User: The target is a PqqD family protein from Sphingomonadales.

Target sequence: MTIESECTIRKSENFVETVVDEELVLMHIVDGRFYALKDTGRHAWKLLDEHARFGDLVEAVCGDYDVSEKTCREELGRLFDDLRERTLVSIDC

Starting minibinder: SNNVEEILIYDLNKGYGEEVAKAFFKLLKKLVKEFKEEGKEYTDKELEKKMKDLLKENNPDLDEKEVKYIIKLFVKFYKKLIKRQ

Predicted complex (target, then binder):
Amino acid sequence: MTIESECTIRKSENFVETVVDEELVLMHIVDGRFYALKDTGRHAWKLLDEHARFGDLVEAVCGDYDVSEKTCREELGRLFDDLRERTLVSIDC
Amino acid sequence: SNNVEEILIYDLNKGYGEEVAKAFFKLLKKLVKEFKEEGKEYTDKELEKKMKDLLKENNPDLDEKEVKYIIKLFVKFYKKLIKRQ
């Protein structure tokens, strides 16, 4: 699915999170699977607390890192698709 | 700045083994249930011992660094889950 700027992304309620050794670790509360986010991925995860619209998330990350908007959009799109596949977020277009 | 390859999500279950992941979650749910239903809360040391025994039984090939990391996760997730209720 292509994530467009107007799509909204929200954290699900299917996880608990903690930090160990500088890594944010998410555990899915239904199946117990573990996922780690660090660096830019962890930052993007925190930004979901402030922004839901994909376009706003891209702008926020791009403003915080010295990368092109195209690269930022591609990497965030991949991250959020991965999170959706694992039911850690929902995406509503 | 961070490398773009580092924003990917990492699947930790493949690294530690599916048996460890299943046993971890099963034990975690059991201890959280005991807290919720009976008010029984385990200390950090008790949690660490239970997880050390579990890891030895389910994947004795894990190195010390991996064992310590998994134990930290168990203790932290236990505390998160007993407060989530």

Expert: Every structure and binding outcome here is a computer prediction, not a measurement.

User: Is Ile7Leu + Leu8Met + Lys72Arg in the binder bad news for binding?

Expert: No, the predicted news is neutral, so the starting design remains the incumbent, the best so far. Leu7 keeps the contacts with target Thr40 and Glu75 and adds Leu76. Position 8 still only grazes the target, and Arg72 preserves the salt bridge to target Asp21.

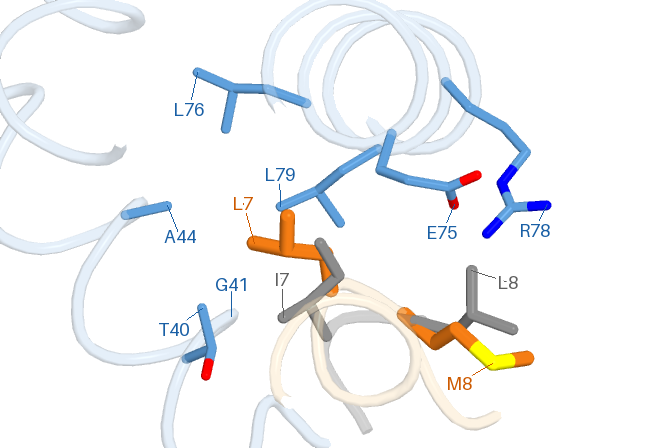
Ile7Leu + Leu8Met near target Thr40, Glu75 and Leu76, with old side chains gray, new ones orange and target residues blue. Only one of the repeated predictions is pictured each time, with dashes for its possible hydrogen bonds; a bond that most other predictions lack is treated as absent in the text.

User: True or false: Leu73Met weakens binding.

Expert: False, predicted binding is stronger, and this variant becomes the incumbent. In the binder's fourth helix, Leu73 rests against target Val20 and Val25, while Met73 keeps only Val25. Elsewhere, binder Asp11 gains contact with target Tyr35, but binder Arg84 loses its hydrogen bonds to the target backbone. Flexible methionine may help the interface settle, though the contacts offer no clear explanation.

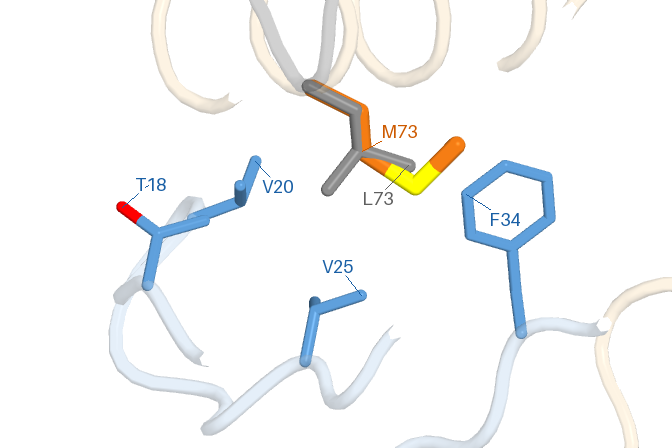
Leu73Met beside target Val20, Val25 and Phe34.

User: With Met73 carried forward, does Glu6Pro + Ile7Phe + Lys80Glu lose affinity?

Expert: No, predicted affinity is preserved, and the incumbent stays. Pro6 makes a backbone hydrogen bond to target Thr40, and the larger Phe7 extends to target Ala44, Val61 and Tyr65. Glu80 gives up lysine's hydrogen bond to the backbone of target Glu17. These changes may cancel, or each may matter little.

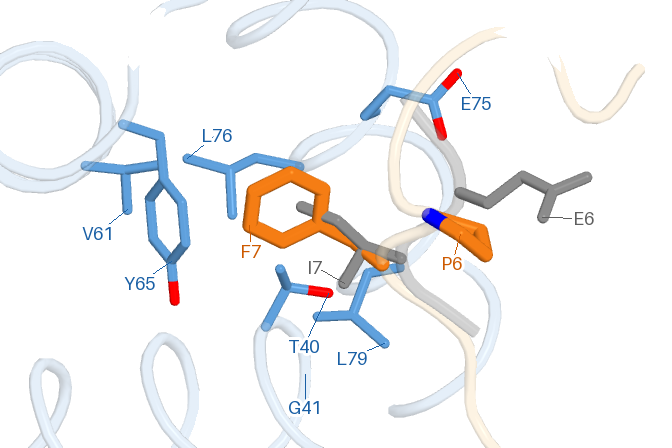
Glu6Pro + Ile7Phe near target Thr40, Val61 and Tyr65.

User: Is Ile9Glu expected to keep, gain or lose binding?

Expert: It is expected to lose binding, so it is dropped. Ile9, in the binder's opening loop, nestles against target Tyr35, Leu37, Asp82, Leu83 and Arg86, whereas glutamate only skims Tyr35 and Ala36. A charged side chain probably suits this largely hydrophobic patch poorly, especially beside the target's acidic Asp82.

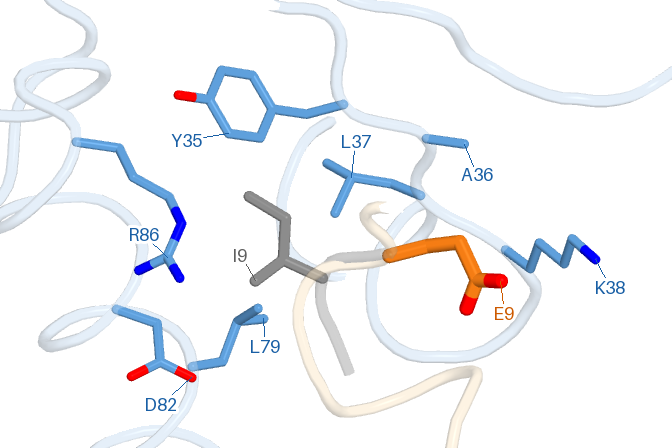
Ile9Glu among target Tyr35, Leu37, Asp82 and Arg86.

User: Real talk, is Leu8Ser + Tyr10Ile + Asn13Thr bad news?

Expert: No, good news: predicted binding rises, and all three mutations join Met73 in the incumbent. Ser8, like leucine, hardly meets the target. Ile10 retains tyrosine's backbone pairing with target Ala36 and its contact with Lys38. Thr13, in the first helix, adds a backbone-to-backbone hydrogen bond with target Phe34, which binder Ala21 now also touches. Better pairing along this target strand is a plausible cause, but no single mutation can be credited.

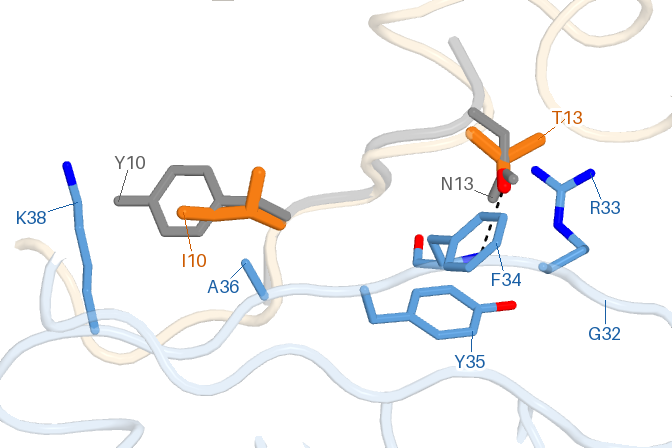
Tyr10Ile + Asn13Thr along target Arg33, Phe34, Ala36 and Lys38.

User: True or false: Ile9Leu makes a weaker binder.

Expert: False; modelled binding barely shifts, and Ile9 stays. Leucine holds on to target Tyr35, Leu37 and Leu83, trading Arg86 for Asp82. Together with the glutamate result, this suggests that hydrophobicity matters more here than exact branching.

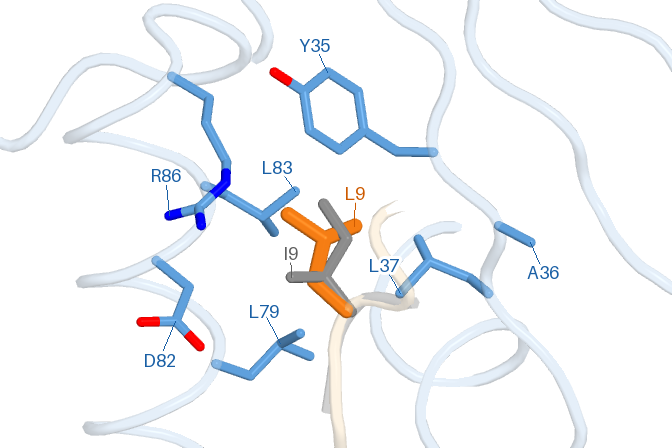
Ile9Leu against target Tyr35, Leu37 and Leu83.

User: Does Glu6Lys + Thr13Glu + Lys72Gly lose affinity?

Expert: Yes, predicted affinity falls sharply, and the set is discarded. Lys6 removes a like-charge pairing with target Asp39 but finds no steady partner. Glu13 swaps the hydrogen bonds to target Phe34 for a salt bridge with Arg33, while binder Asp11 and Glu18 lose their bridges to that arginine. Gly72 gives up the bridge to target Asp21. Any of these losses could contribute.

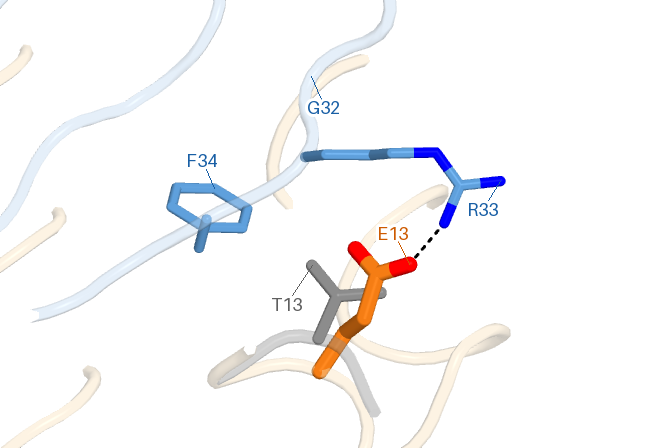
Thr13Glu beside target Gly32, Arg33 and Phe34.

User: Should Leu28Tyr + Lys72Arg + Met73Val keep, gain or lose binding?

Expert: It is predicted to lose a great deal, so the incumbent stands. Tyr28 still meets target Met27, and Arg72 keeps the bridge to target Asp21 but loses lysine's packing there and on Val20. Val73 touches target Val20 and Val25, whereas the incumbent's methionine touches Val25 and Phe34. Valine may be too short, though this trial does not isolate it.

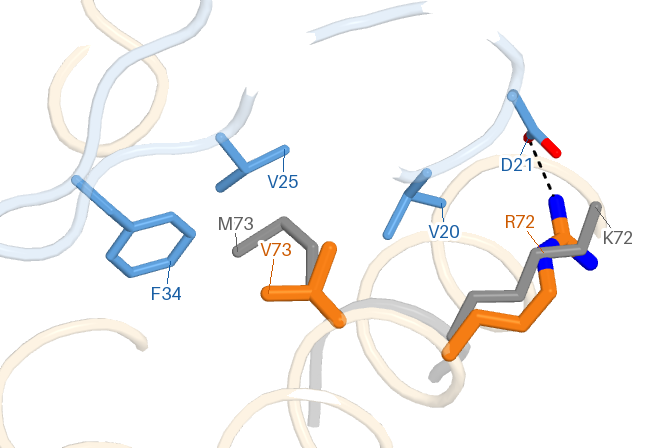
Lys72Arg + Met73Val near target Val20, Asp21, Val25 and Phe34.

User: Is Glu6Tyr + Ile10Leu + Tyr69Ala bad news for binding?

Expert: Yes, predicted binding suffers, and none is kept. Tyr6 finds new contacts with target Leu37, Leu79, Asp82 and Leu83. However, Leu10 loses the backbone pairing with target Ala36, and Ala69 loses tyrosine's packing on target Val20 and Val25 and its hydrogen bond to Glu23. The new contacts apparently cannot repay those losses.

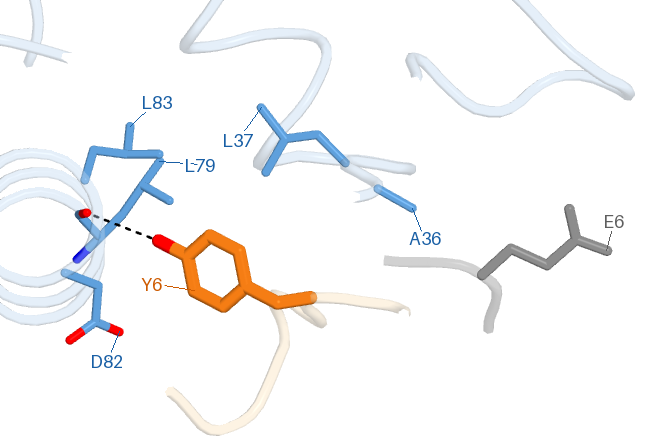
Glu6Tyr near target Leu37, Leu79 and Leu83, with the old binder laid onto the new pose.

User: True or false: Lys80Glu alone weakens binding.

Expert: False; computed binding hardly moves, and Lys80 stays. Lysine lies against target Glu17 and hydrogen-bonds to its backbone, while glutamate merely brushes it. That interaction therefore looks dispensable.

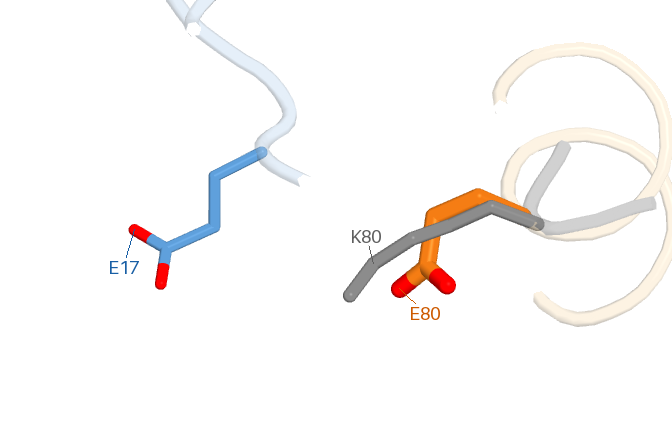
Lys80Glu beside target Glu17.

User: Does the Asn3Val + Asp11Trp + Leu81Phe variant lose affinity?

Expert: Yes, the predicted loss is large, and the incumbent holds. Val3 drops a backbone hydrogen bond to target Thr40. Trp11 forfeits aspartate's salt bridge to target Arg33 and its packing on Tyr35, while Phe81 keeps target Val16 and adds Met27. The missing bridge is a reasonable suspect, but the added bulk could also matter.

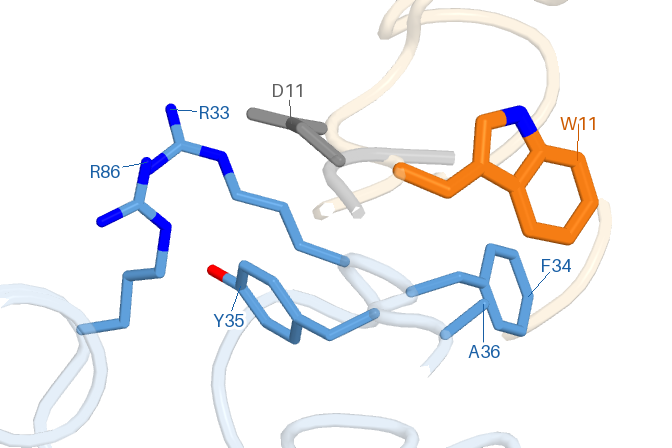
Asp11Trp near target Arg33, Phe34 and Tyr35.

User: Is Asn3Val by itself expected to keep, gain or lose binding?

Expert: It is expected to keep it, leaving the incumbent unchanged. The hydrogen bond to target Thr40 disappears again, at no evident cost. The previous loss thus probably involves Asp11Trp, Leu81Phe or the mutations acting together.

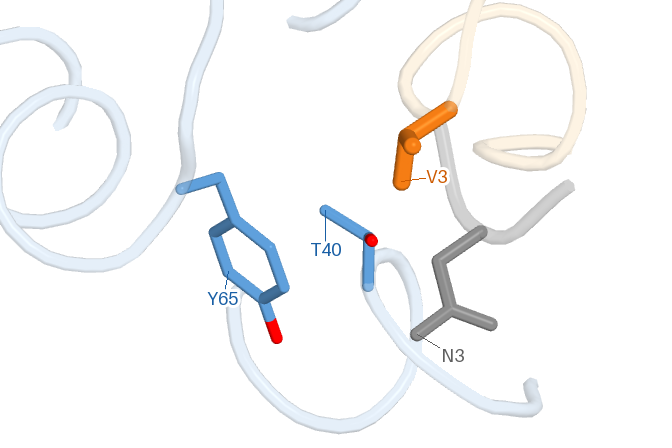
Asn3Val near target Thr40 and Tyr65, with the old binder laid onto the new pose.

User: Is Glu18Arg + Phe24Trp + Phe77Gln bad news?

Expert: Yes, predicted binding suffers badly, and the set is dropped. The variant cannot be placed reliably on the target, so its contacts are unknown. In the incumbent, Glu18 bridges to target Arg33, Phe24 leans on target Phe34, and Phe77 covers target Val16, Glu17, Thr18, Val25, Met27 and Phe34. Charge repulsion, crowding and lost hydrophobic packing are all possible causes.

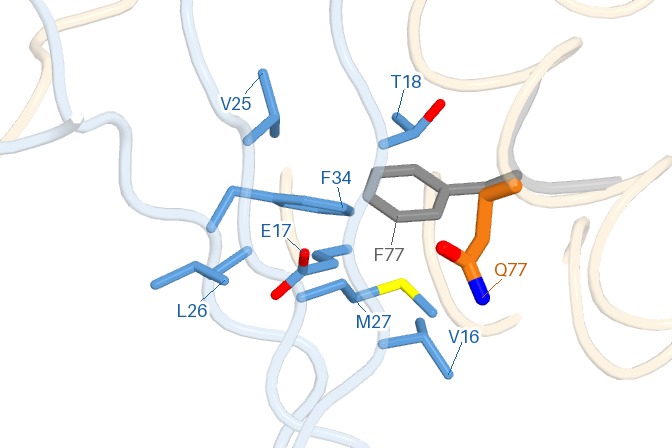
Phe77Gln near target Val16, Val25, Met27 and Phe34, with the variant laid onto the earlier design's pose.

User: True or false: Glu6Pro alone makes a weaker binder.

Expert: False; predicted binding is about level, so Glu6 stays. Proline removes the negative charge near target Asp39 and only grazes Glu75 and Arg78. Binder Ile7 gains a backbone hydrogen bond to target Glu75 but loses contact with Leu76. The like-charge pairing seems to cost little.

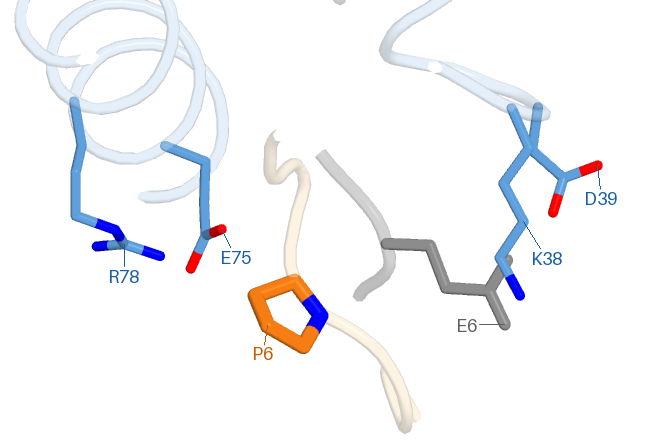
Glu6Pro near target Asp39, Glu75 and Arg78.

User: Does Ile9Gln + Leu12Trp + Ala21Ile lose affinity?

Expert: Yes, modelled affinity drops steeply, and the incumbent remains. Polar Gln9 loses isoleucine's hold on the hydrophobic patch. Leu12 sits against target Val25, Phe34, Tyr35 and Ala36 and pairs with the Phe34 backbone, but bulky Trp12 meets only target Tyr35 and Arg86. Ile21 adds contact with target Arg33, yet binder Ile10 loses its pairing with target Ala36. Disruption along that strand probably contributes.

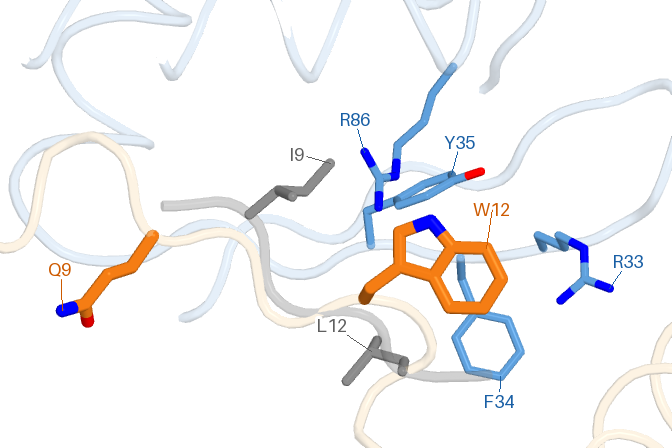
Ile9Gln + Leu12Trp near target Phe34, Tyr35 and Arg86, with the old binder laid onto the new pose.

User: Should Glu5Asn keep, gain or lose binding?

Expert: It is predicted to keep it, and is not adopted. Neither side chain at this loop position makes a lasting target contact, which likely explains the indifference.

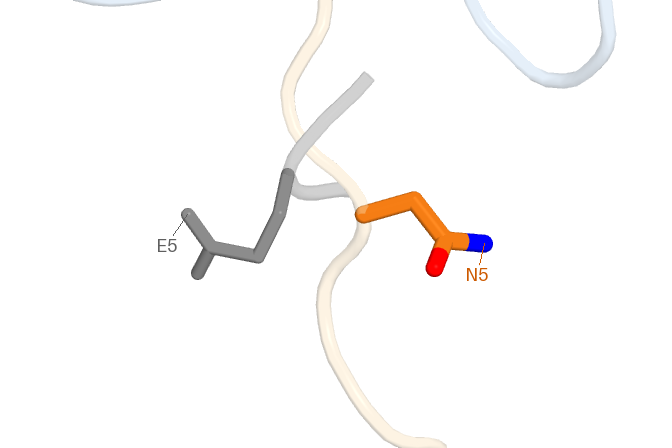
Glu5Asn, with no target residue close enough to be drawn.

User: Real talk, is Asp11Ser + Leu12Phe + Met73Tyr bad news?

Expert: Yes, predicted binding suffers greatly, so the incumbent stays. The binder shifts on the target, and neither Ser11 nor Phe12 holds a steady contact, removing the salt bridge to target Arg33 and a backbone pairing with Phe34. Tyr73 lies on target Thr18, Val20 and Val25, without methionine's contact with Phe34. Which mutation drives the shift is unclear.

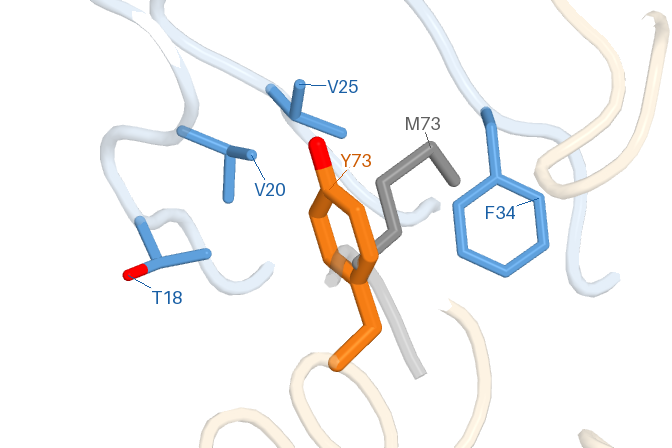
Met73Tyr beside target Thr18, Val20, Val25 and Phe34.

User: True or false: Asn3Thr weakens binding.

Expert: False; computed binding is much the same, and Asn3 stays. Threonine loses the backbone hydrogen bond to target Thr40 and only skims the surface. As with valine, this suggests that position 3 contributes little.

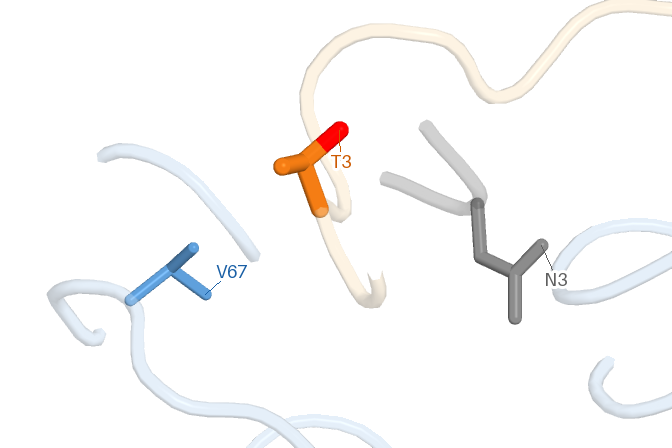
Asn3Thr near target Val67, with the old binder laid onto the new pose.

User: Is Leu28Phe + Lys76Glu + Leu81Ser expected to keep, gain or lose binding?

Expert: It is expected to lose heavily, and is dropped. Phe28 retains the contact with target Met27. Glu76 still touches target Thr18 but loses lysine's packing on Val19 and its hydrogen bond to that backbone, which a carboxylate cannot donate. Small, polar Ser81 leaves target Val16. Both losses may loosen the fourth helix, though neither is tested alone.

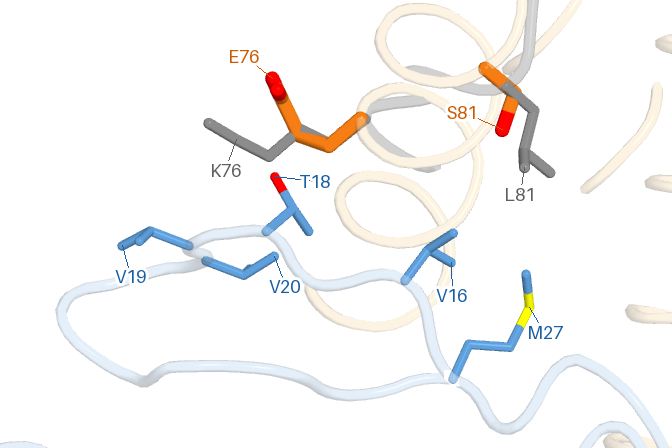
Lys76Glu + Leu81Ser near target Val16, Thr18 and Val19.

User: Which design is best overall?

Expert: The incumbent carrying Leu8Ser + Tyr10Ile + Asn13Thr + Leu73Met. It is predicted to bind better than the start, with a confidently modelled interface.

Final sequence: SNNVEEISIIDLTKGYGEEVAKAFFKLLKKLVKEFKEEGKEYTDKELEKKMKDLLKENNPDLDEKEVKYIIKMFVKFYKKLIKRQ

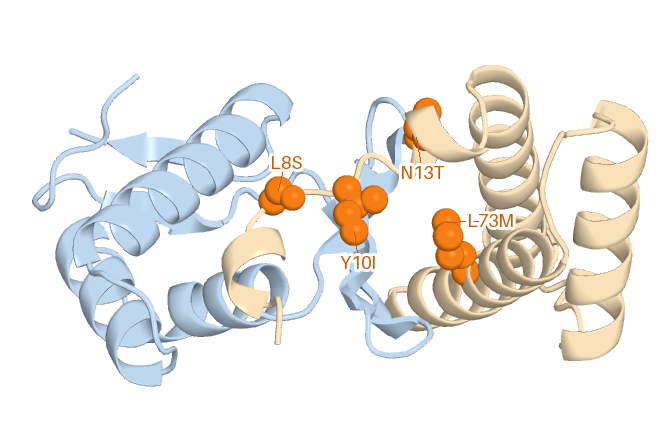
The final complex, with the target pale blue, the binder pale orange and side chains that differ from the start as orange spheres.

User: What does this target want from a binder?

Expert: The predictions favor backbone pairing with target Phe34 and Ala36, supplied by binder Ile10, Leu12 and Thr13. Beside it, binder position 9 does best with a hydrophobic side chain, isoleucine or leucine, against target Tyr35, Leu37 and Leu83.

They also favor hydrophobic cover over target Val16, Val20, Val25, Met27 and Phe34, from binder Phe24, Tyr69, Met73, Phe77 and Leu81, with methionine preferred to leucine at 73. Around that, the best design sets acidic Asp11 and Glu18 against target Arg33, basic Lys72 against target Asp21, and Lys76 against the backbone of target Val19. Among these positions, only 9 and 73 are tested singly, so the other preferences are less certain.

Binder positions 3, 5, 6 and 80 tolerate the single mutations tried. The predictions argue against glutamate at 9 and, more tentatively, against aromatic bulk at 11, 12 or 73, polar residues at 77 or 81, and giving up strand pairing or salt bridges for extra contacts elsewhere.